# Minibinder mutations against a bacterial single-stranded DNA-binding protein

The binder covers a patch of β-strands on a bacterial single-stranded DNA-binding protein, where aromatic side chains lie between a helix and a proline-containing loop. All structures and effects described here are computed, and none rests on a binding measurement.

Target sequence: MNELFLSGTILTLVKTPTTGDTSHVVCQLRHSHRNRQQQVMHETYTVHAWNRLAGWAVQTLKPGARVYVKGYLTQKLRGDVVMTEVTAAQFFVQPHAVVDAENQLAS

Starting 94-residue minibinder: DDDEDQEASVAFFLMRLSDVLDEPDPKEKAEKIFKEEAEYLKKRGRNVKKLEKFYDKYKKYFGDEILKYLRKKLGGGINLEELLKLIERVEKEQ

Modelled complex:
């Protein structure tokens, strides 16, 4: 089983060069949580989307967008380093009533 | 904080439901998923009122408008605010 569910804020979203009819988007997702000392901690994940989902993401998601991501972990070779990143299977755009957006955007 | 947890539980319920859209008996599967999610939250001492209210209010429509919306959005992202507005429109037509 290789599945994950993350919440966060889209920091950046970039359509990458591809060949043929393939579409690809890379975005940076900031996840925020509170530690035991009630300090807000930020963690940034690289998230990939492909094809129809990538097209939807380019049209719909902007920096500051609040989402849940359903996906799985994938390994990518970045130069000589193996990086563990997220491949999105689905995005869920959070309702505007979610409070954490202000804290994440203000930081 | 409690409000964020309750909205996440609704989102997670809808995500699980979207995984079974092509299976037979989607209403029965929605009920099973709802019961599993509610039980999980109760065992963790979490408030389940928003999830329960959401399910009870809209369970009769899960075979029709809501499932059609989720199926249409297959392969794309899901806008939860748009979905909630659809649910409210269906309620008002009753």
């Amino acid at each position: 089983m290789n599945e994950l569910f993350l919440s966060g804020t889209i920091l950046t979203l970039v359509k990458t060069p591809t060949t043929g009819d393939t579409s690809h988007v890379v975005c940076q997702l900031r996840h925020s949580h509170r530690n035991r000392q009630q300090q807000v901690m930020h963690e940034t994940y690289t998230v990939h989307a492909w094809n129809r989902l990538a097209g939807w993401a380019v049209q719909t998601l902007k920096p500051g967008a609040r989402v849940y991501v359903k996906g799985y972990l994938t390994q990518k070779l970045r130069g000589d380093v193996v990086m563990t990143e997220v491949t999105a299977a689905q995005f869920f755009v959070q309702p505007h009533a979610v409070v954490d957006a202000e804290n994440q955007l203000a930081s | 904080d409690d409000d964020e947890d309750q909205e996440a539980s609704v989102a997670f319920f809808l995500m699980r439901l979207s995984d079974v859209l092509d299976e037979p008996d989607p209403k029965e599967k929605a009920e099973k998923i709802f019961k599993e999610e509610a039980e999980y939250l109760k065992k963790r001492g979490r408030n389940v009122k928003k999830l329960e209210k959401f399910y009870d209010k809209y369970k009769k429509y899960f075979g029709d408008e809501i499932l059609k919306y989720l199926r249409k959005k297959l392969g794309g992202g899901i806008n939860l605010e748009e979905l909630l507005k659809l649910i409210e429109r269906v309620e008002k037509e009753q």

Initially, the binder's first helix rests on target Phe5, Tyr68, Lys70 and Phe92, while binder Ile78 and Leu80 pair with the backbone of the strand bearing target Val93. Each variant derives from the incumbent, the best design so far, and is compared with it. Residues belong to the binder unless labelled as the target's.

## The first helix and the strand-pairing loop

The first variant has serine in place of Ala11, phenylalanine in place of Met15, and alanine in place of both Gly75 and Gly76. Ala11 touches target Tyr68, Met15 touches target Phe5, Lys70 and Phe92, and the glycines hydrogen-bond to target Leu53 and Gln90. In predicted binding, the advantage goes to the incumbent. No reliable pose emerges, leaving the cause unresolved.

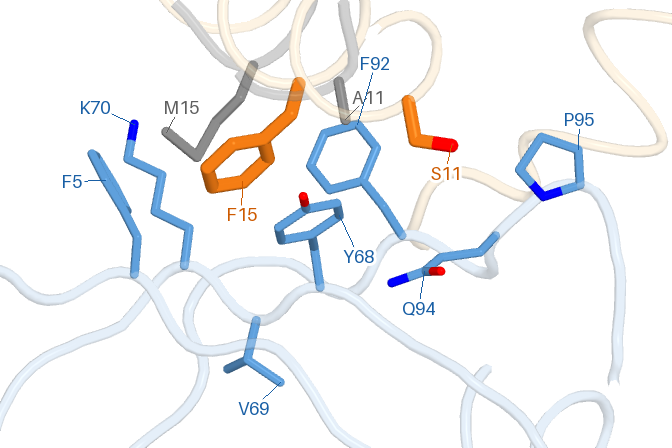
Phenylalanine in place of Met15 and serine in place of Ala11 near target Phe5, Tyr68 and Phe92, with old side chains gray, new ones orange and target residues blue. Dashes in these pictures mark polar contacts in a single prediction; the text goes by what most predictions agree on, which may be fewer bonds.

The next puts asparagine in place of Leu67, which has no stable target contact, and methionine in place of Asn79, which grazes target Val93. The modelled grip tightens greatly, and both mutations are kept. Met79 lies against target Thr60 and Val93, while Asn67 makes no lasting contact. A longer, nonpolar side chain plausibly covers those target methyl groups better, although neither mutation is tested alone.

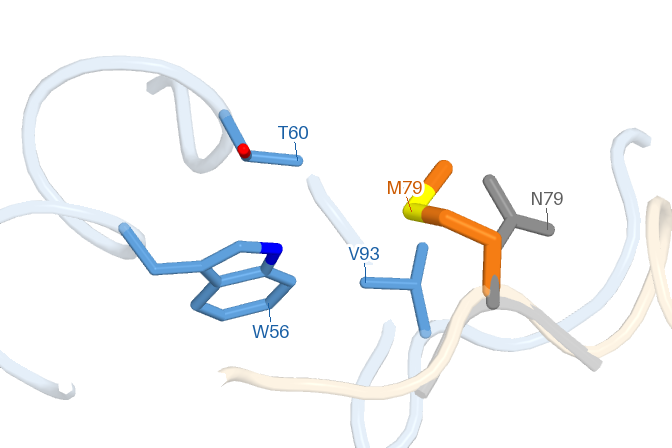
Methionine in place of Asn79, with target Trp56, Thr60 and Val93.

Glu4 forms a salt bridge with target Arg66, and Leu84 rests on target Pro95. Threonine in place of Glu4 and alanine in place of Leu84 are predicted to render the binder less potent. Thr4 makes a backbone hydrogen bond with target Tyr68, but both original contacts vanish and Leu80 leaves that tyrosine. Lost charge pairing and nonpolar coverage may both matter.

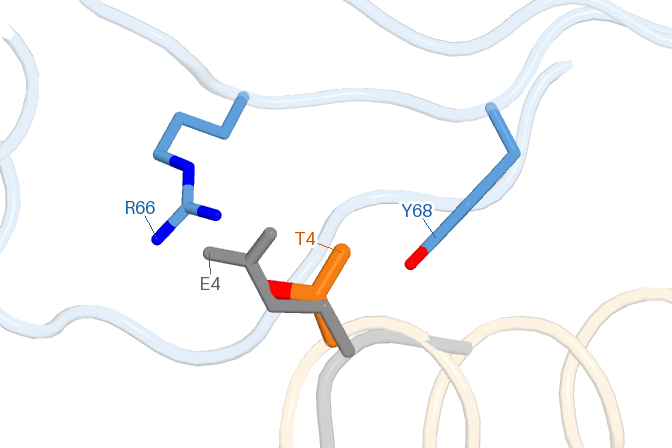
Threonine in place of Glu4, with target Arg66 and Tyr68.

Another variant has valine in place of Glu7, lysine in place of Ala11, phenylalanine in place of Met15 and isoleucine in place of Leu84. The first three originals touch target Tyr68, Glu7 only lightly, and Leu84 meets target Pro95. In the model, it engages the target far less strongly than the incumbent. Val7 disengages, Lys11 and Ile84 merely brush the surface, and Phe15 keeps methionine's partners except target Val69. Lysine may be too long and polar for alanine's site.

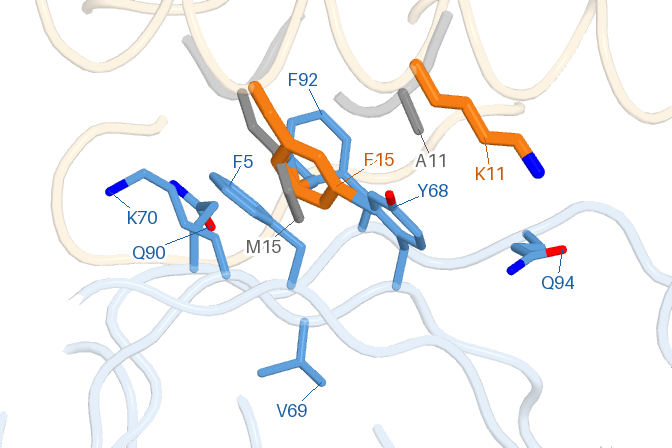
Phenylalanine in place of Met15 and lysine in place of Ala11, with target Tyr68, Val69 and Gln94.

Next come lysine in place of Glu4, leucine in place of Glu7, valine in place of Ala8 and isoleucine in place of Gly77. Glu4 pairs with target Arg66, Glu7 and Ala8 border target Tyr68, and Gly77 skims target Leu53 and Trp56. The combination appears highly detrimental to predicted binding. Its placement is uncertain, with charge repulsion and crowding both possible causes.

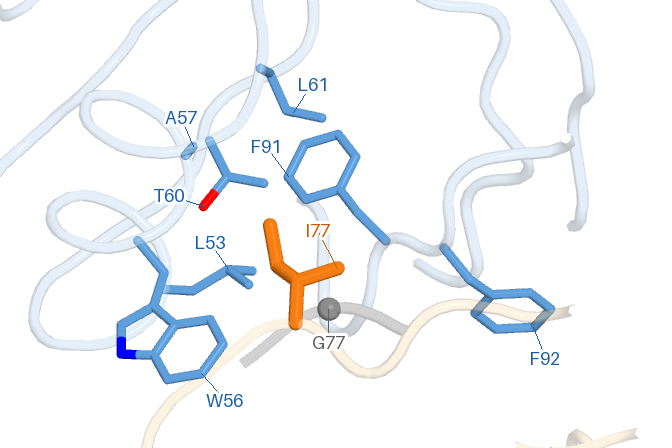
Isoleucine in place of Gly77, with target Leu53, Trp56 and Phe91.

Consider phenylalanine in place of both Ala8 and Ile78, tryptophan in place of Ala11 and isoleucine in place of Phe12. The alanines contact target Tyr68, Phe12 meets target Phe5, and Ile78 meets target Phe92. The set severely hurts computed binding. No dependable complex results, perhaps because large rings cannot fit where methyl groups sat.

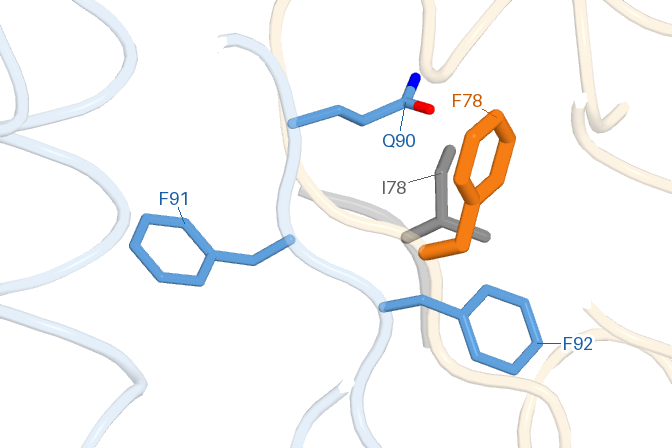
Phenylalanine in place of Ile78, with target Gln90, Phe91 and Phe92.

## The supporting helices and the loop's flanks

The following variant has tyrosine in place of both Val20 and Phe54, arginine in place of Lys59 and asparagine in place of Lys73. None of the originals consistently touches the target. Against the incumbent, the predicted advantage goes to the variant, and all four mutations carry forward. The new residues also lack steady contacts, but Phe12 gains target Tyr68, and Ser18 replaces Gly76 in hydrogen-bonding to target Gln90. The benefit is presumably indirect.

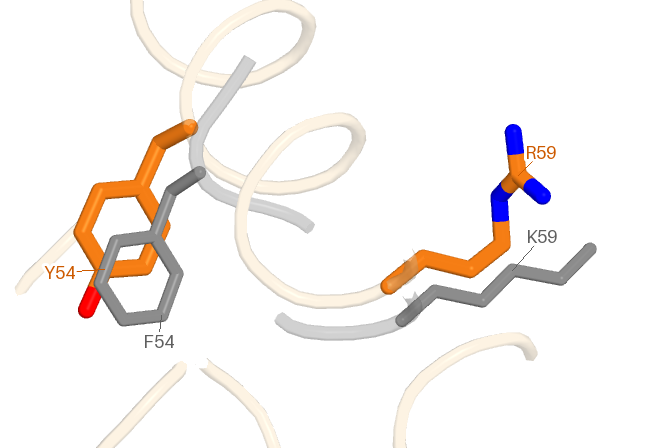
Tyrosine in place of Phe54 and arginine in place of Lys59, with no target residue near enough to draw.

Leu74 makes a backbone hydrogen bond with target Arg52, and Gly77 lightly touches target Leu53, Trp56 and Phe91. With serine in place of each, the predicted grip loosens sharply. The model settles on no clear pose, suggesting that the loop may depend on leucine's bulk or glycine's backbone freedom.

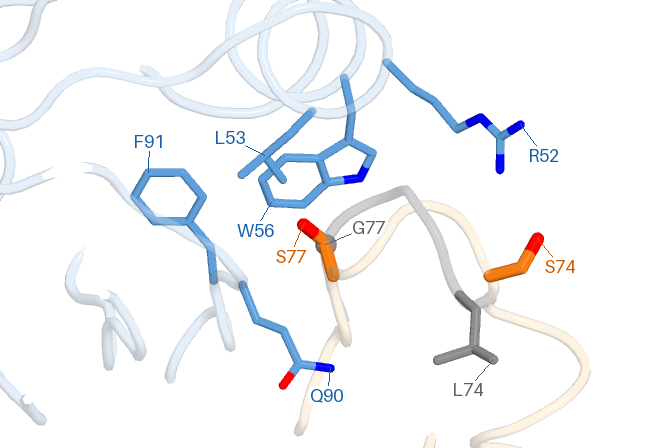
Serine in place of Gly77 and Leu74, with target Arg52, Leu53 and Trp56.

Ala11 and Leu80 both contact target Tyr68, and Leu80 also meets target Phe92, Val93 and Pro95. Isoleucine in place of Ala11 and tyrosine in place of Leu80 are expected to render the binder far less potent. Ile11 adds target Phe92, whereas Tyr80 retains backbone pairing but stops packing against target Tyr68 and Val93. The flat ring probably fits less snugly, though Ile11 may share responsibility.

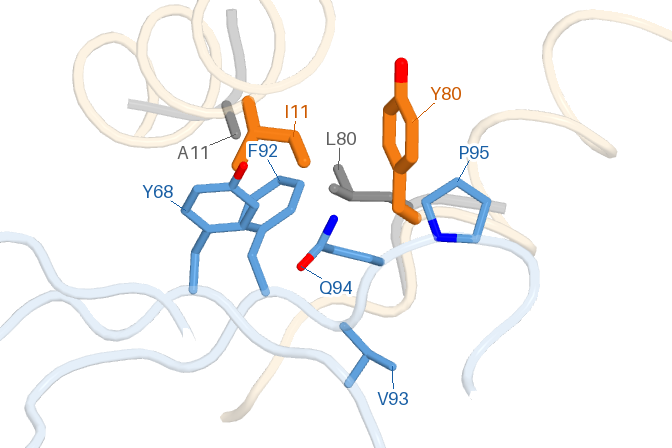
Tyrosine in place of Leu80 and isoleucine in place of Ala11, with target Tyr68, Phe92 and Pro95.

Valine in place of Ser18 and asparagine in place of Met79 come with lysine in place of both Arg44 and Arg59. Ser18 hydrogen-bonds to target Gln90, Met79 covers target Thr60 and Val93, and the arginines lack stable target contacts. Modelled engagement is far weaker than the incumbent's. Val18 only grazes target Phe92, as Asn79 does target Val93. This again suggests, without isolating it, a contribution from methionine.

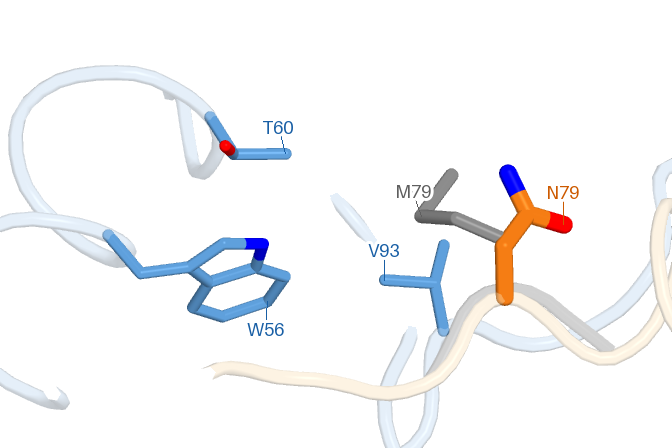
Asparagine in place of Met79, with target Trp56, Thr60 and Val93.

## The aromatic face and its rim

Phenylalanine in place of Leu14, which touches target Phe92, accompanies asparagine in place of Asp25, a loop residue without steady target contact. The pair appears beneficial to predicted binding and joins the incumbent. Phe14 keeps the same partner, and Asn25 stays unengaged. Glu7 gains a hydrogen bond to target Tyr68 and Met15 trades target Phe5 for target Phe91, while Ser18 loses its hydrogen bond and Met79 leaves target Thr60. Ring-to-ring packing may help reseat the helix.

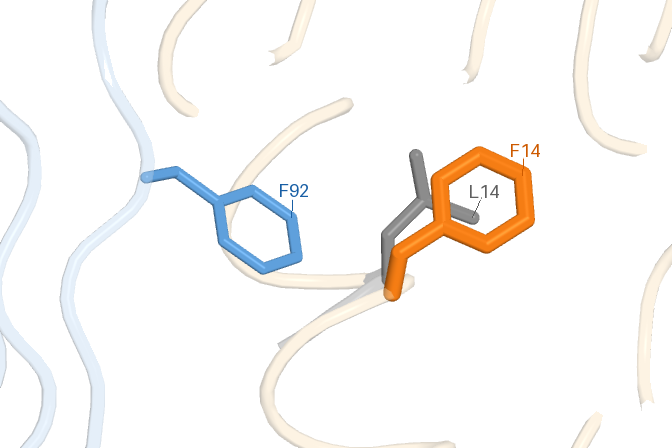
Phenylalanine in place of Leu14, with target Phe92.

Now take serine in place of Glu7, leucine in place of Arg16, glycine in place of Leu74 and arginine in place of Glu81. The originals contact target Tyr68, Phe5, Arg52 and Pro95, respectively. These mutations greatly hurt modelled binding. Arg81 hydrogen-bonds to the backbone of target Pro95, but the other three contacts disappear, and Phe12 loses both aromatic partners. The losses probably outweigh the gains.

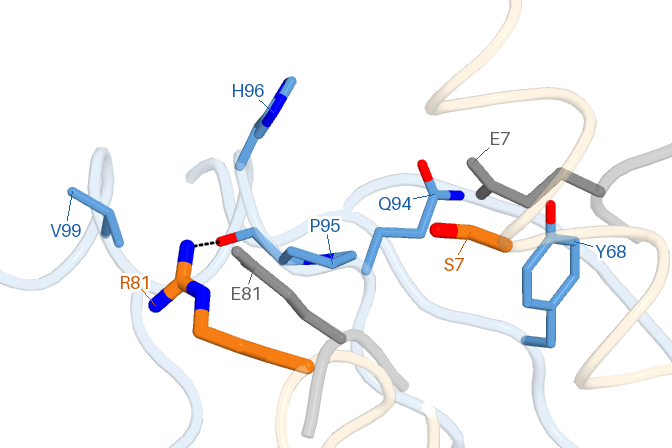
Serine in place of Glu7 and arginine in place of Glu81, with target Tyr68, Pro95 and His96.

A further variant has leucine in place of Ala8, tryptophan in place of Phe12, methionine in place of Leu74 and valine in place of Leu80. Leu74 hydrogen-bonds to target Arg52, and the others surround target Tyr68. The computed advantage lies heavily with the incumbent. The variant cannot be placed reliably, possibly because the altered sizes spoil the fit around that tyrosine.

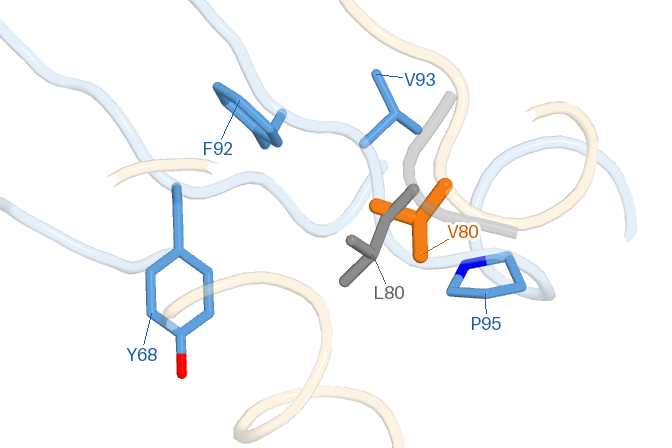
Valine in place of Leu80, with target Tyr68, Phe92 and Pro95.

Another carries methionine in place of Glu4, glutamine in place of Met15, valine in place of Arg16 and isoleucine in place of Gly77. Glu4 pairs with target Arg66, Met15 spans the central strands, Arg16 touches target Phe5, and Gly77 brushes the target helix. The predicted grip loosens drastically. No trustworthy pose is available, but burying a polar amide or crowding the loop could be costly.

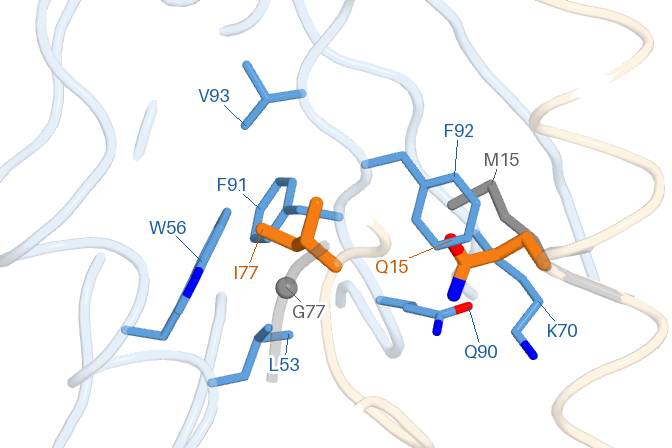
Glutamine in place of Met15 and isoleucine in place of Gly77, overlaid on the earlier design's pose, with target Trp56, Lys70 and Phe92.

Next are serine in place of Glu4, proline in place of Glu7, leucine in place of Phe12 and valine in place of Leu80. Glu4 bridges to target Arg66, and the rest contact target Tyr68. The predictions suggest a much less potent binder. The pose shifts: Ser4 disengages, Pro7 and Val80 lose target Tyr68, and Leu12 loses target Phe5, although Asp2 finds target Arg34. Shorter side chains and proline's disruption of helical hydrogen bonding may contribute.

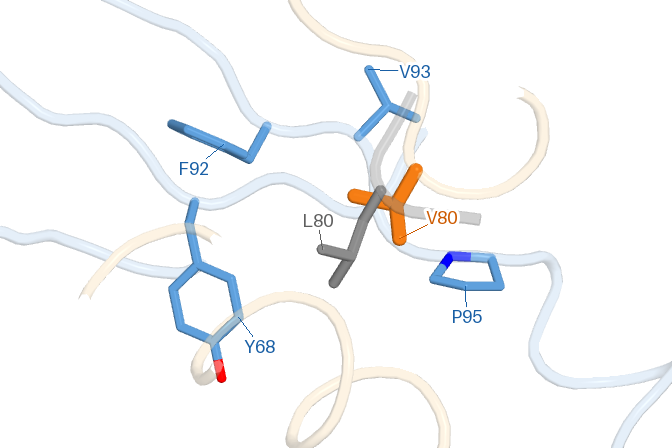
Valine in place of Leu80, with target Tyr68, Val93 and Pro95.

Phe12 lies against target Phe5 and Tyr68, and Phe14 against target Phe92. Leucine in place of Phe12 with tyrosine in place of Phe14 appears strongly detrimental to computed binding. Leu12 retains only target Phe5, Tyr14 keeps its partner, and Met15 loses target Phe91 and a backbone hydrogen bond with target Lys70. In both variants containing it, Leu12 reaches just one ring, suggesting it is too small, though tyrosine's hydroxyl may also matter.

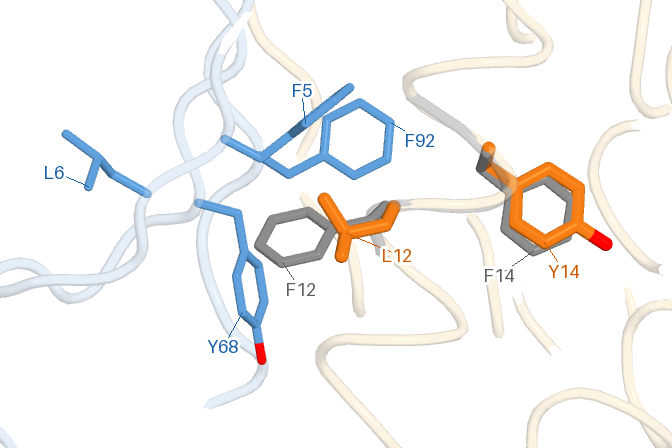
Leucine in place of Phe12 and tyrosine in place of Phe14, with target Phe5, Tyr68 and Phe92.

## The whole interface

The best design carries Phe14, Tyr20, Asn25, Tyr54, Arg59, Asn67, Asn73 and Met79. It is predicted to bind far better than the start, with a confidently modelled interface.

Final sequence: DDDEDQEASVAFFFMRLSDYLDEPNPKEKAEKIFKEEAEYLKKRGRNVKKLEKYYDKYRKYFGDEINKYLRKNLGGGIMLEELLKLIERVEKEQ

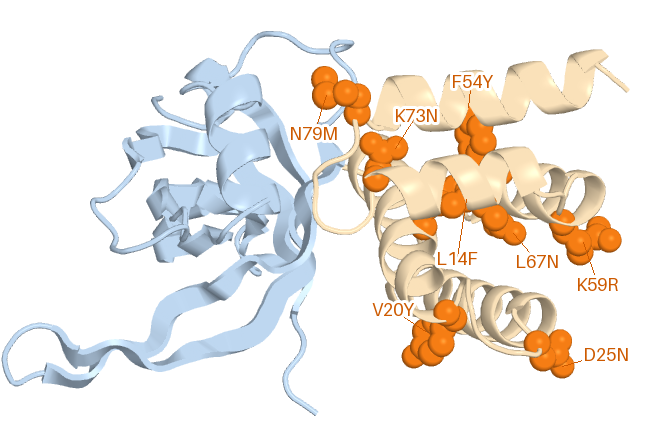
The final complex, with the target pale blue, the binder pale orange and side chains that differ from the start as orange spheres.

The predictions favor a first helix closely fitted to the aromatic face: small Ala8 and Ala11 against target Tyr68, aromatic Phe12 bridging target Phe5 and Tyr68, Phe14 on target Phe92, and flexible, nonpolar Met15 across the strands. Acidic Glu4 and Asp19 complement target Arg66 and Lys70, while Glu7 hydrogen-bonds to target Tyr68.

They also favor Leu74 and a glycine-rich loop beside the target helix, followed by nonpolar Ile78, Met79 and Leu80, with backbone pairing to target Phe91 and Val93. Because the mutations come in groups, each preference is an inference. On that basis, the predictions argue against enlarging the two alanines, replacing loop glycines, removing Glu4's charge, or changing the size and shape of Phe12, Met15 and Leu80.